Target, a bacterial toxin: MKKYVLTISEQATHDLEDIWLYIANDSPQVADKFLDFILEQCQLICSAPEIGRIRDELLPGIRSFPIKRYIVYYRVTAQSIEIIRILSGYRDIDSIF

Starting nanobody, numbered sequentially along the chain: QWQLVESGGGLVQAGGSLRLSCTASGRTFTLIAAGWYRQTAGNEREWVAFIFFLRIQEYADSVKGRFTISRDNAKNTVYLQMNSLKPEDTAVYYCARLAAIELEPLKVDYWGQGTPVTVSS

Predicted structure:
């Protein structure tokens, strides 16, 4: 069974920082737990990259996977899963890509 | 304006331990991706360890099994626990905020001021 290395782009790192800050206004402990959950889901994607929906209409080769009210956008390369963005699911993303 | 503040450096005998701390200022900033680097006189800074969130940790081969990186998000602080210290670990240790987690060398977008560590034989 092939296992992919997880990589996280600069933009996705900033997305995660923004998500943490937003939740931490109410509770840093809840923010920590949610980011841990996101990480667990990213590791699941590394084990089974096909679980994300193909989103070639946004960018060639991109897939999406929902995590609560957020959507993880990622690309599968030969050896890695590259997390491109982590955005609110209610956001209009057509202009972002 | 935000900043990284290292502490915990000092003089220790070989075989001893130190814990370095790195605190990021401000509640509007957190060290989601952070690392430790070290520099000896006349050499370039070398990577020691990084942490992403609470669970993804990597170490340079020279420190594996002796050093542990960890974090406390409520305090916005990253730690480097250094055990079984050797004279070769003598260096100025720098905390760093990492811009991304990539397959190639980690990109640092902000450095701390450094904290000196001296390990005597």

All structures and outcomes below were predicted by computation, and none was tested experimentally.

## Design 1: R97N

R97N left the nanobody a weaker predicted binder than the starting design, which remained the parent. Arg97 in CDR3 had formed a salt bridge with target Glu17, which a short, neutral asparagine cannot replace. The variant could not be placed reliably on the target, so this explanation was an inference.

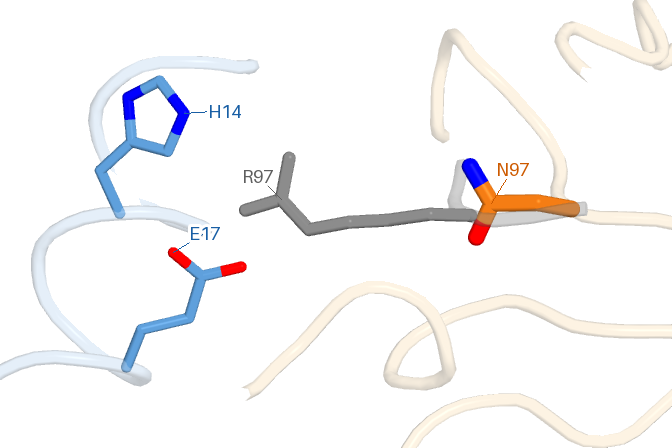
R97N beside target His14 and Glu17, with the old side chain gray, the new one orange and target residues blue. Throughout, dashed lines are the polar contacts of just the one model drawn; only those that persist from model to model count as bonds in the text.

## Design 2: F53G

With F53G, modelled binding was tighter, and this design became the parent. Phe53 in CDR2 had rested on target Leu16, Leu35 and Leu39, whereas glycine only grazed the surface. Removing the ring apparently let other residues settle closer: binder Ile32 reached target Leu35, Phe52 reached target Leu39, and the Leu54 backbone hydrogen-bonded to target Asp36.

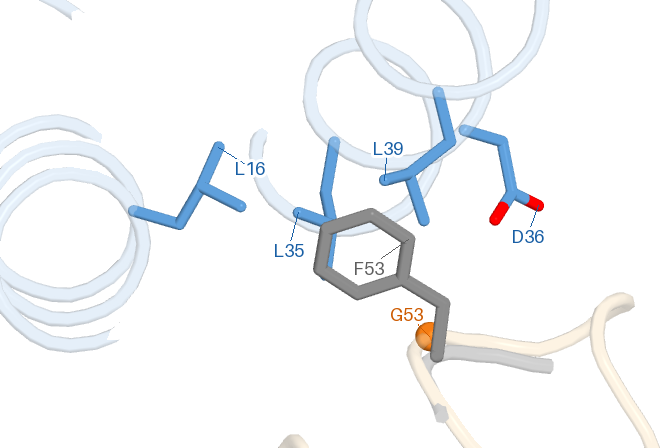
F53G with target Leu16, Leu35, Asp36 and Leu39.

## Design 3: F52L+A100G

The affinity of F52L+A100G was estimated to be lower than the parent's. In CDR2, Leu52 kept the phenylalanine's contacts with target Ile8 and Leu39 but missed Leu16. In CDR3, Gly100 only brushed target Ser9 and Glu10, where alanine had packed, and binder Ala99 lost its backbone hydrogen bond to target Thr13. Either substitution could have been responsible.

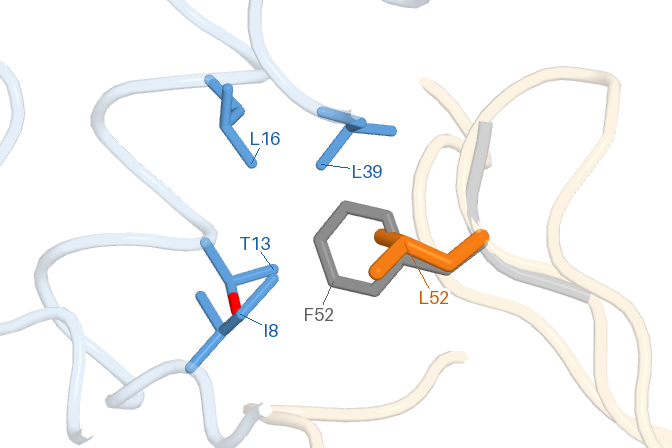
F52L with target Ile8, Thr13, Leu16 and Leu39.

## Design 4: T30R+L54K

In the predictions, T30R+L54K compromised binding severely. Thr30 in CDR1 had lain against target Trp20 and Leu21, and Leu54 in CDR2 against target Asp32 and Asp36. Lysine might seem suited to those acids, but no dependable complex emerged to show which long, charged side chain was the problem.

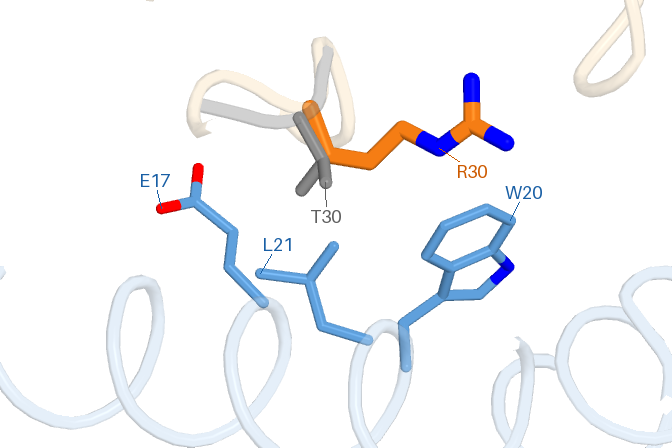
T30R with target Glu17, Trp20 and Leu21.

## Design 5: L54N+R55V

L54N+R55V made the nanobody a much stronger predicted binder, and both substitutions were carried forward. Asn54 kept the backbone hydrogen bond to target Asp36 and added hydrogen bonds to both Asp32 and Asp36, where leucine had offered a nonpolar side chain. Val55 gave up the arginine's salt bridge with target Asp36 but nestled against Asp36, Leu39 and Glu40. Both changes plausibly improved the fit of CDR2 to this helix, though their shares could not be separated.

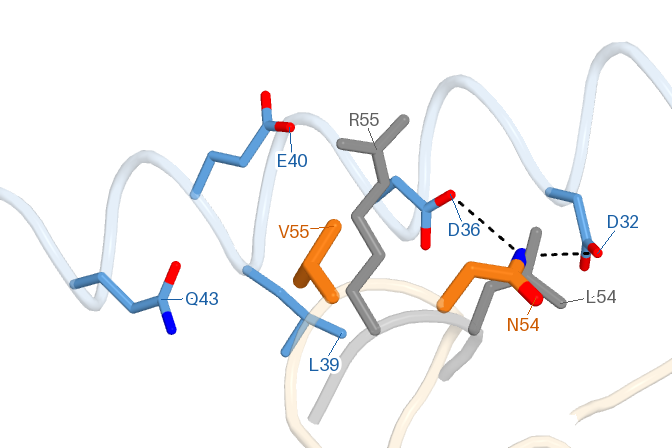
L54N+R55V with target Asp32, Asp36, Leu39, Glu40 and Gln43.

## Design 6: F52Y+V55K

With F52Y+V55K, modelled binding was far looser than the new parent's. Tyr52 kept the ring's packing and added a hydrogen bond to target Thr13, while Lys55 lost target Leu39 and Glu40 and hardly reached Asp36. Binder Ile56 gained target Gln43, but Ile32 lost target Trp20 and Asn54 its bond to target Asp32. The cost may have come from losing valine's packing, from putting a hydroxyl in a mostly nonpolar site, or both.

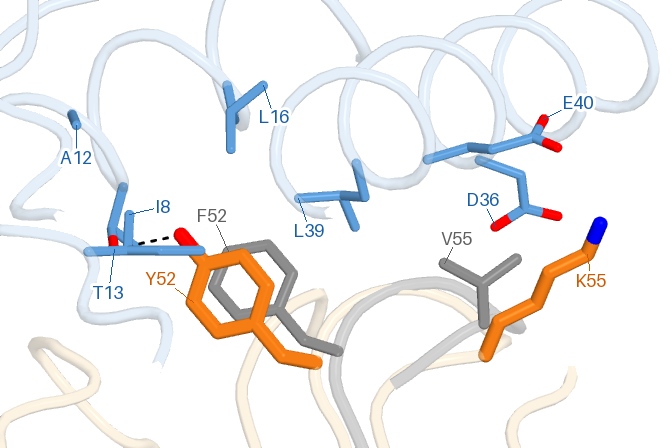
F52Y+V55K with target Ile8, Thr13, Leu16, Asp36, Leu39 and Glu40.

## Design 7: T28G

The affinity of T28G was estimated to be close to the parent's, and the substitution was not kept. Thr28 in CDR1 had no lasting contact with the target, and glycine only skimmed target Leu21, so there seemed little to lose or gain.

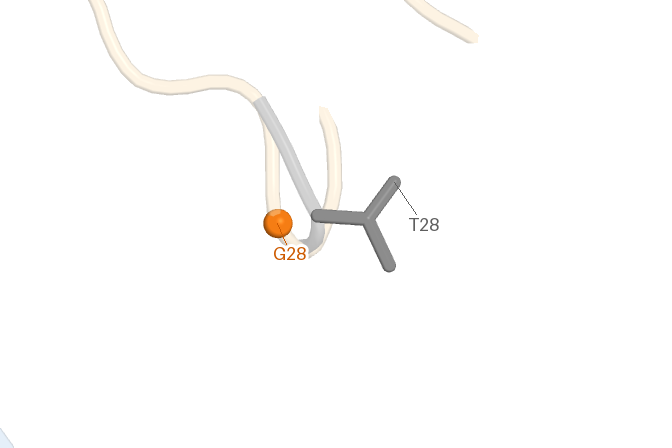
T28G, with no target residue near enough to draw.

## Design 8: R97N+I101V

R97N+I101V appeared to compromise predicted binding. Asn97 lost the salt bridge with target Glu17 and found no replacement, and binder Asn54 lost its hydrogen bond to target Asp32. Val101 preserved the main-chain hydrogen bond with target Ile8. Since R97N alone had been unfavorable in design 1, it was the likelier cause.

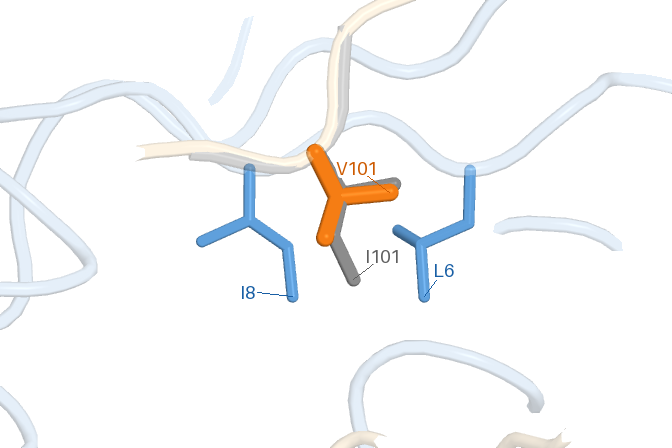
I101V with target Leu6 and Ile8.

## Design 9: I101Q

I101Q left the nanobody a much weaker predicted binder. Gln101 retained the main-chain pairing with target Ile8 and added a hydrogen bond to the backbone of target Leu6. Its neighbors' contacts shifted: Glu102 gained target Thr7, Leu103 lost it, and Ala100 lost target Ser9. A nonpolar, beta-branched residue may hold CDR3 against this target strand better, and the extra hydrogen bond did not compensate.

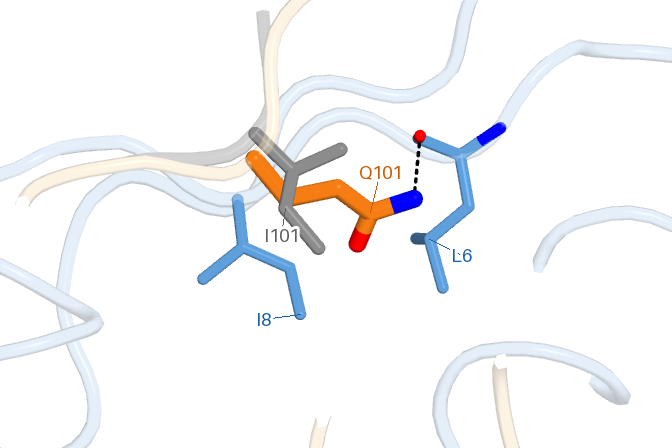
I101Q with target Leu6 and Ile8.

## Design 10: G53E+I56L

With G53E+I56L, modelled binding was far looser than the parent's. Gly53 had sat close to target Leu35, Asp36 and Leu39, and Ile56 had leaned on that same Leu39. Glutamate would probably crowd this spot and bring a negative charge near Asp36. The variant's placement was uncertain, however, and a cost from I56L could not be excluded.

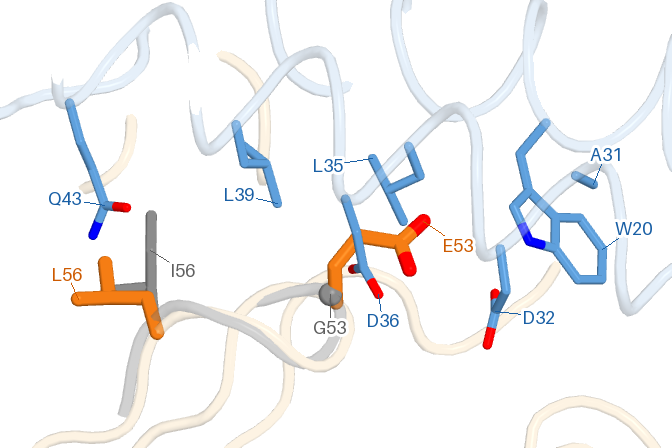
G53E+I56L laid onto the parent's pose, with target residues including Leu35, Asp36, Leu39 and Gln43.

## Design 11: T30H+N54K

The affinity of T30H+N54K was estimated to be near that of the parent, which was retained. His30 kept target Trp20 but not Leu21, and Lys54 kept only the backbone hydrogen bond to target Asp36. Binder Ile32 also lost target Trp20, and framework Arg71 its salt bridge with target Asp32. The contacts did not explain this tolerance, although a positive charge near the two aspartates may have offset the losses.

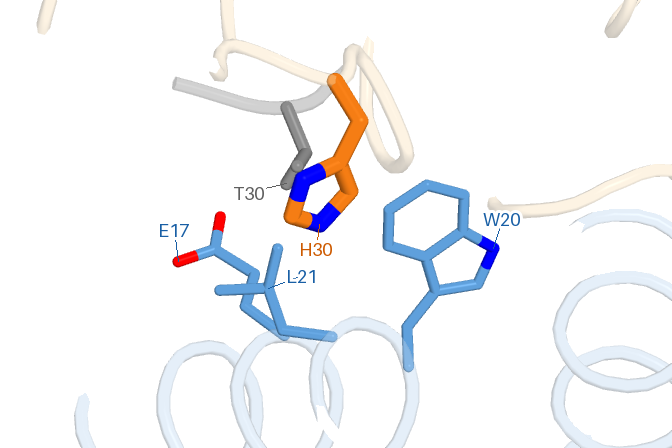
T30H with target Glu17, Trp20 and Leu21.

## Design 12: F52L

In the predictions, F52L alone weakened binding. Phe52 had spanned target Ile8, Thr13, Leu16 and Leu39, while leucine reached only Ile8 and Leu39. Binder Ile56 picked up target Gln43, and Asn54 lost its bond to target Asp32. The aromatic ring seemed to fill this largely hydrophobic site better, consistent with design 3.

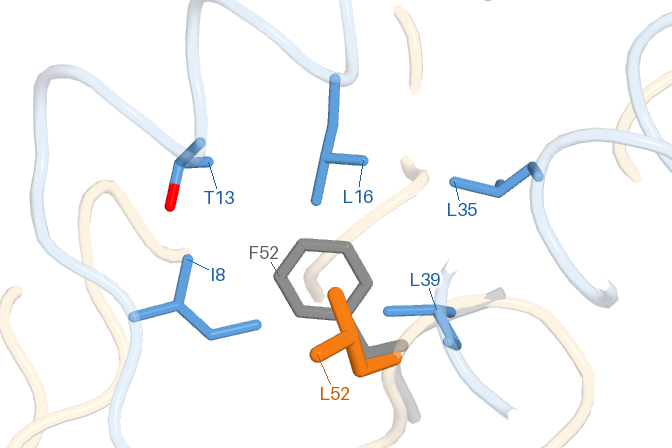
F52L with target Ile8, Thr13, Leu16, Leu35 and Leu39.

## Design 13: N54R+E102T

N54R+E102T left the nanobody an equally good predicted binder, and the parent stood. Arg54 exchanged asparagine's hydrogen bonds for a salt bridge with target Asp36 and lay along both Asp32 and Asp36, apparently an even trade. Binder residue 102 made only glancing contact with target Thr7, whether glutamate or threonine.

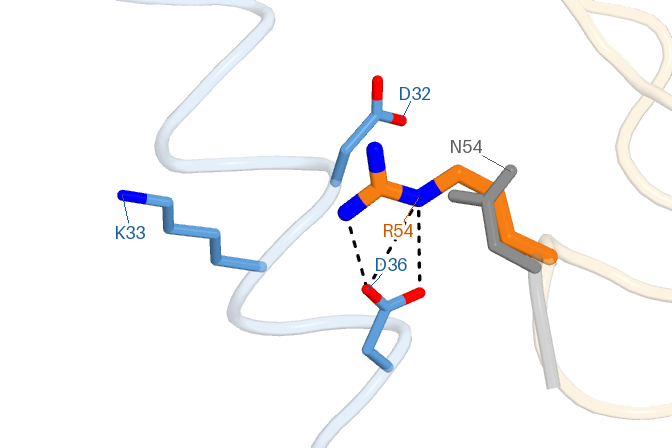
N54R with target Asp32, Lys33 and Asp36.

## Design 14: I32V+N54R

With I32V+N54R, modelled binding was looser than the parent's. Ile32 in CDR1 had touched target Leu16, Glu17, Trp20 and Leu35; valine, one carbon smaller, lost Leu16 and Trp20. Arg54 formed salt bridges with target Asp32 and Asp36, while binder Arg71 lost its own with Asp32. Because N54R had been tolerated in design 13, the reduced packing at position 32 was the more plausible cause.

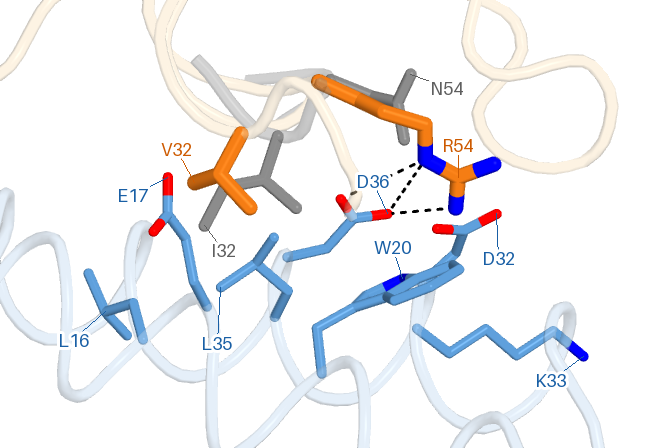
I32V+N54R with target Leu16, Glu17, Trp20, Asp32, Leu35 and Asp36.

## Design 15: T30N+L103D

The affinity of T30N+L103D was estimated to be far below the parent's. Leu103 in CDR3 had covered target Val5, Thr7 and Ser80, and the charged aspartate held none of them. Asn30 lost target Leu21 and scarcely met Trp20, and binder Asn54 lost its bond to target Asp32. Packing thus eroded at two separate sites, either of which could have mattered.

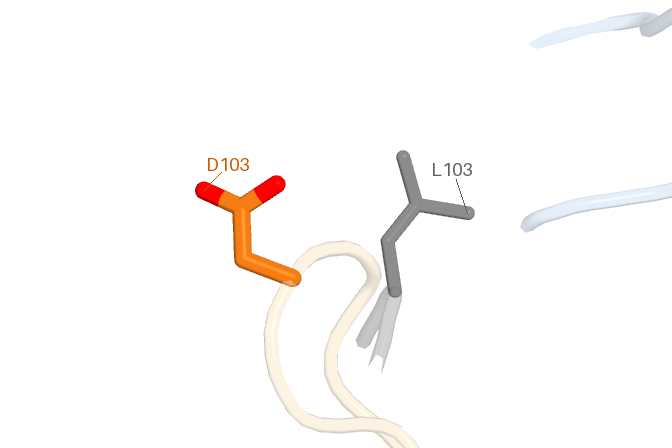
L103D with the parent laid onto the new pose and no target residue near enough to draw.

## Design 16: T28G+P105G

T28G+P105G appeared to boost predicted binding, and this design became the parent. Gly28 just brushed target Leu21, CDR3 residue 105 had no persistent target contact before or after, and binder Leu103 lost target Thr7, so contacts did not account for the gain. T28G alone had been neutral, which pointed to P105G or the combination. Removing proline may have let CDR3 adopt a less strained shape.

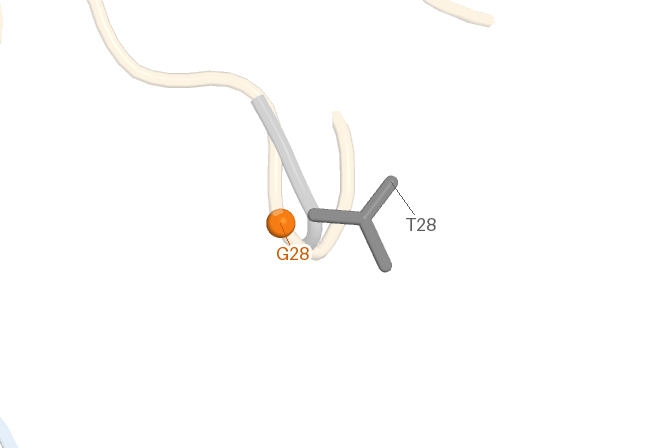
T28G, with no target residue within drawing range.

## Design 17: A99V

A99V left predicted binding about as strong as the new parent's and was not adopted. Like alanine, Val99 sat against target Glu10 and hydrogen-bonded through its backbone to target Thr13, so the extra bulk seemed to add little. Binder Leu103 gained target Thr7 and Ser80, while framework Asn73 lost target Trp20.

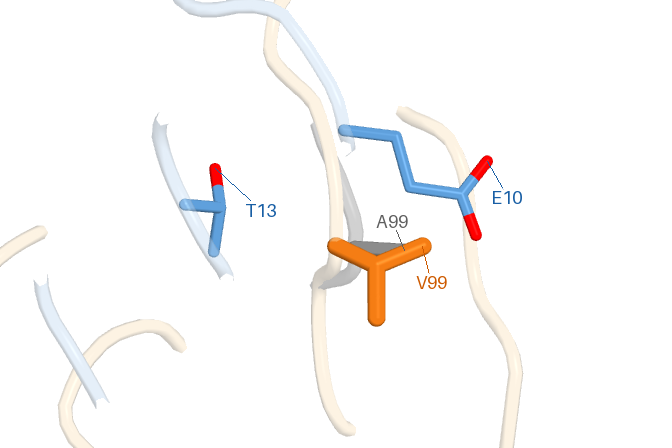
A99V with target Glu10 and Thr13.

## Design 18: Q57I

With Q57I, modelled binding was on par with the parent's, and the parent was kept. Neither glutamine nor isoleucine at this CDR2 position engaged the target consistently, so the added hydrophobic surface presumably had no partner.

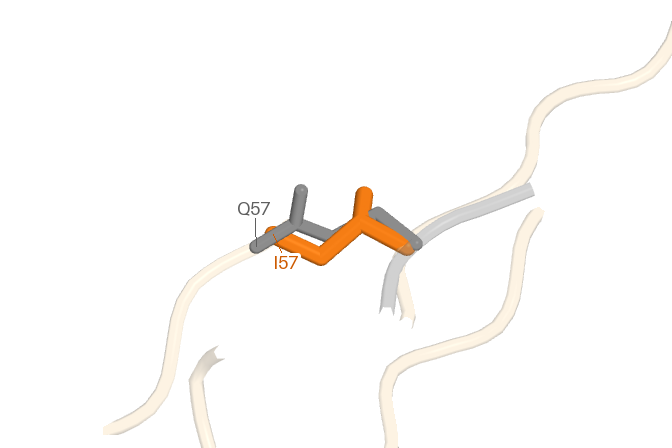
Q57I, with no target residue close enough to show.

## Final design

The best overall was design 16, which carried T28G+F53G+L54N+R55V+P105G and was predicted to bind far better than the starting nanobody.

Final sequence: QWQLVESGGGLVQAGGSLRLSCTASGRGFTLIAAGWYRQTAGNEREWVAFIFGNVIQEYADSVKGRFTISRDNAKNTVYLQMNSLKPEDTAVYYCARLAAIELEGLKVDYWGQGTPVTVSS

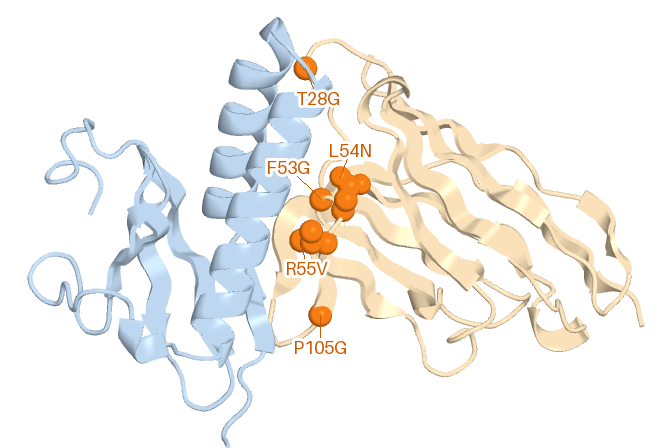
The whole final complex, with the target pale blue, the binder pale orange and side chains that differ from the start as orange spheres.

## What the target wants from a binder

The predictions favored closely fitted nonpolar side chains at the center of the interface: binder Phe52 against target Ile8, Thr13, Leu16 and Leu39, and binder Ile32 against target Leu16, Glu17, Trp20 and Leu35. Glycine was preferred at binder position 53, apparently because it let CDR2 approach closely. Beside it, the favored arrangement had a hydrogen-bonding or positive residue at 54 facing target Asp32 and Asp36, with Val55 and Ile56 on target Leu39. Binder Thr30 covered target Trp20 and Leu21, and framework Arg71 and Asn73 engaged target Asp32.

In CDR3, the predictions favored Arg97 paired with target Glu17, a nonpolar Ile101 bonded through its backbone to target Ile8, and Leu103 on target Val5. Binder Lys107 supplied a salt bridge to target Glu10. Glycines at binder positions 28 and 105 helped as a pair, while 57, 99 and 102 tolerated the substitutions tried.

The predictions argued against shrinking binder Phe52, putting bulk at 53, removing the charge at 97 or placing a polar glutamine at 101. Less certainly, because each was seen only alongside another substitution, they also disfavored arginine or asparagine at 30, valine at 32, tyrosine at 52, lysine at 55 and aspartate at 103.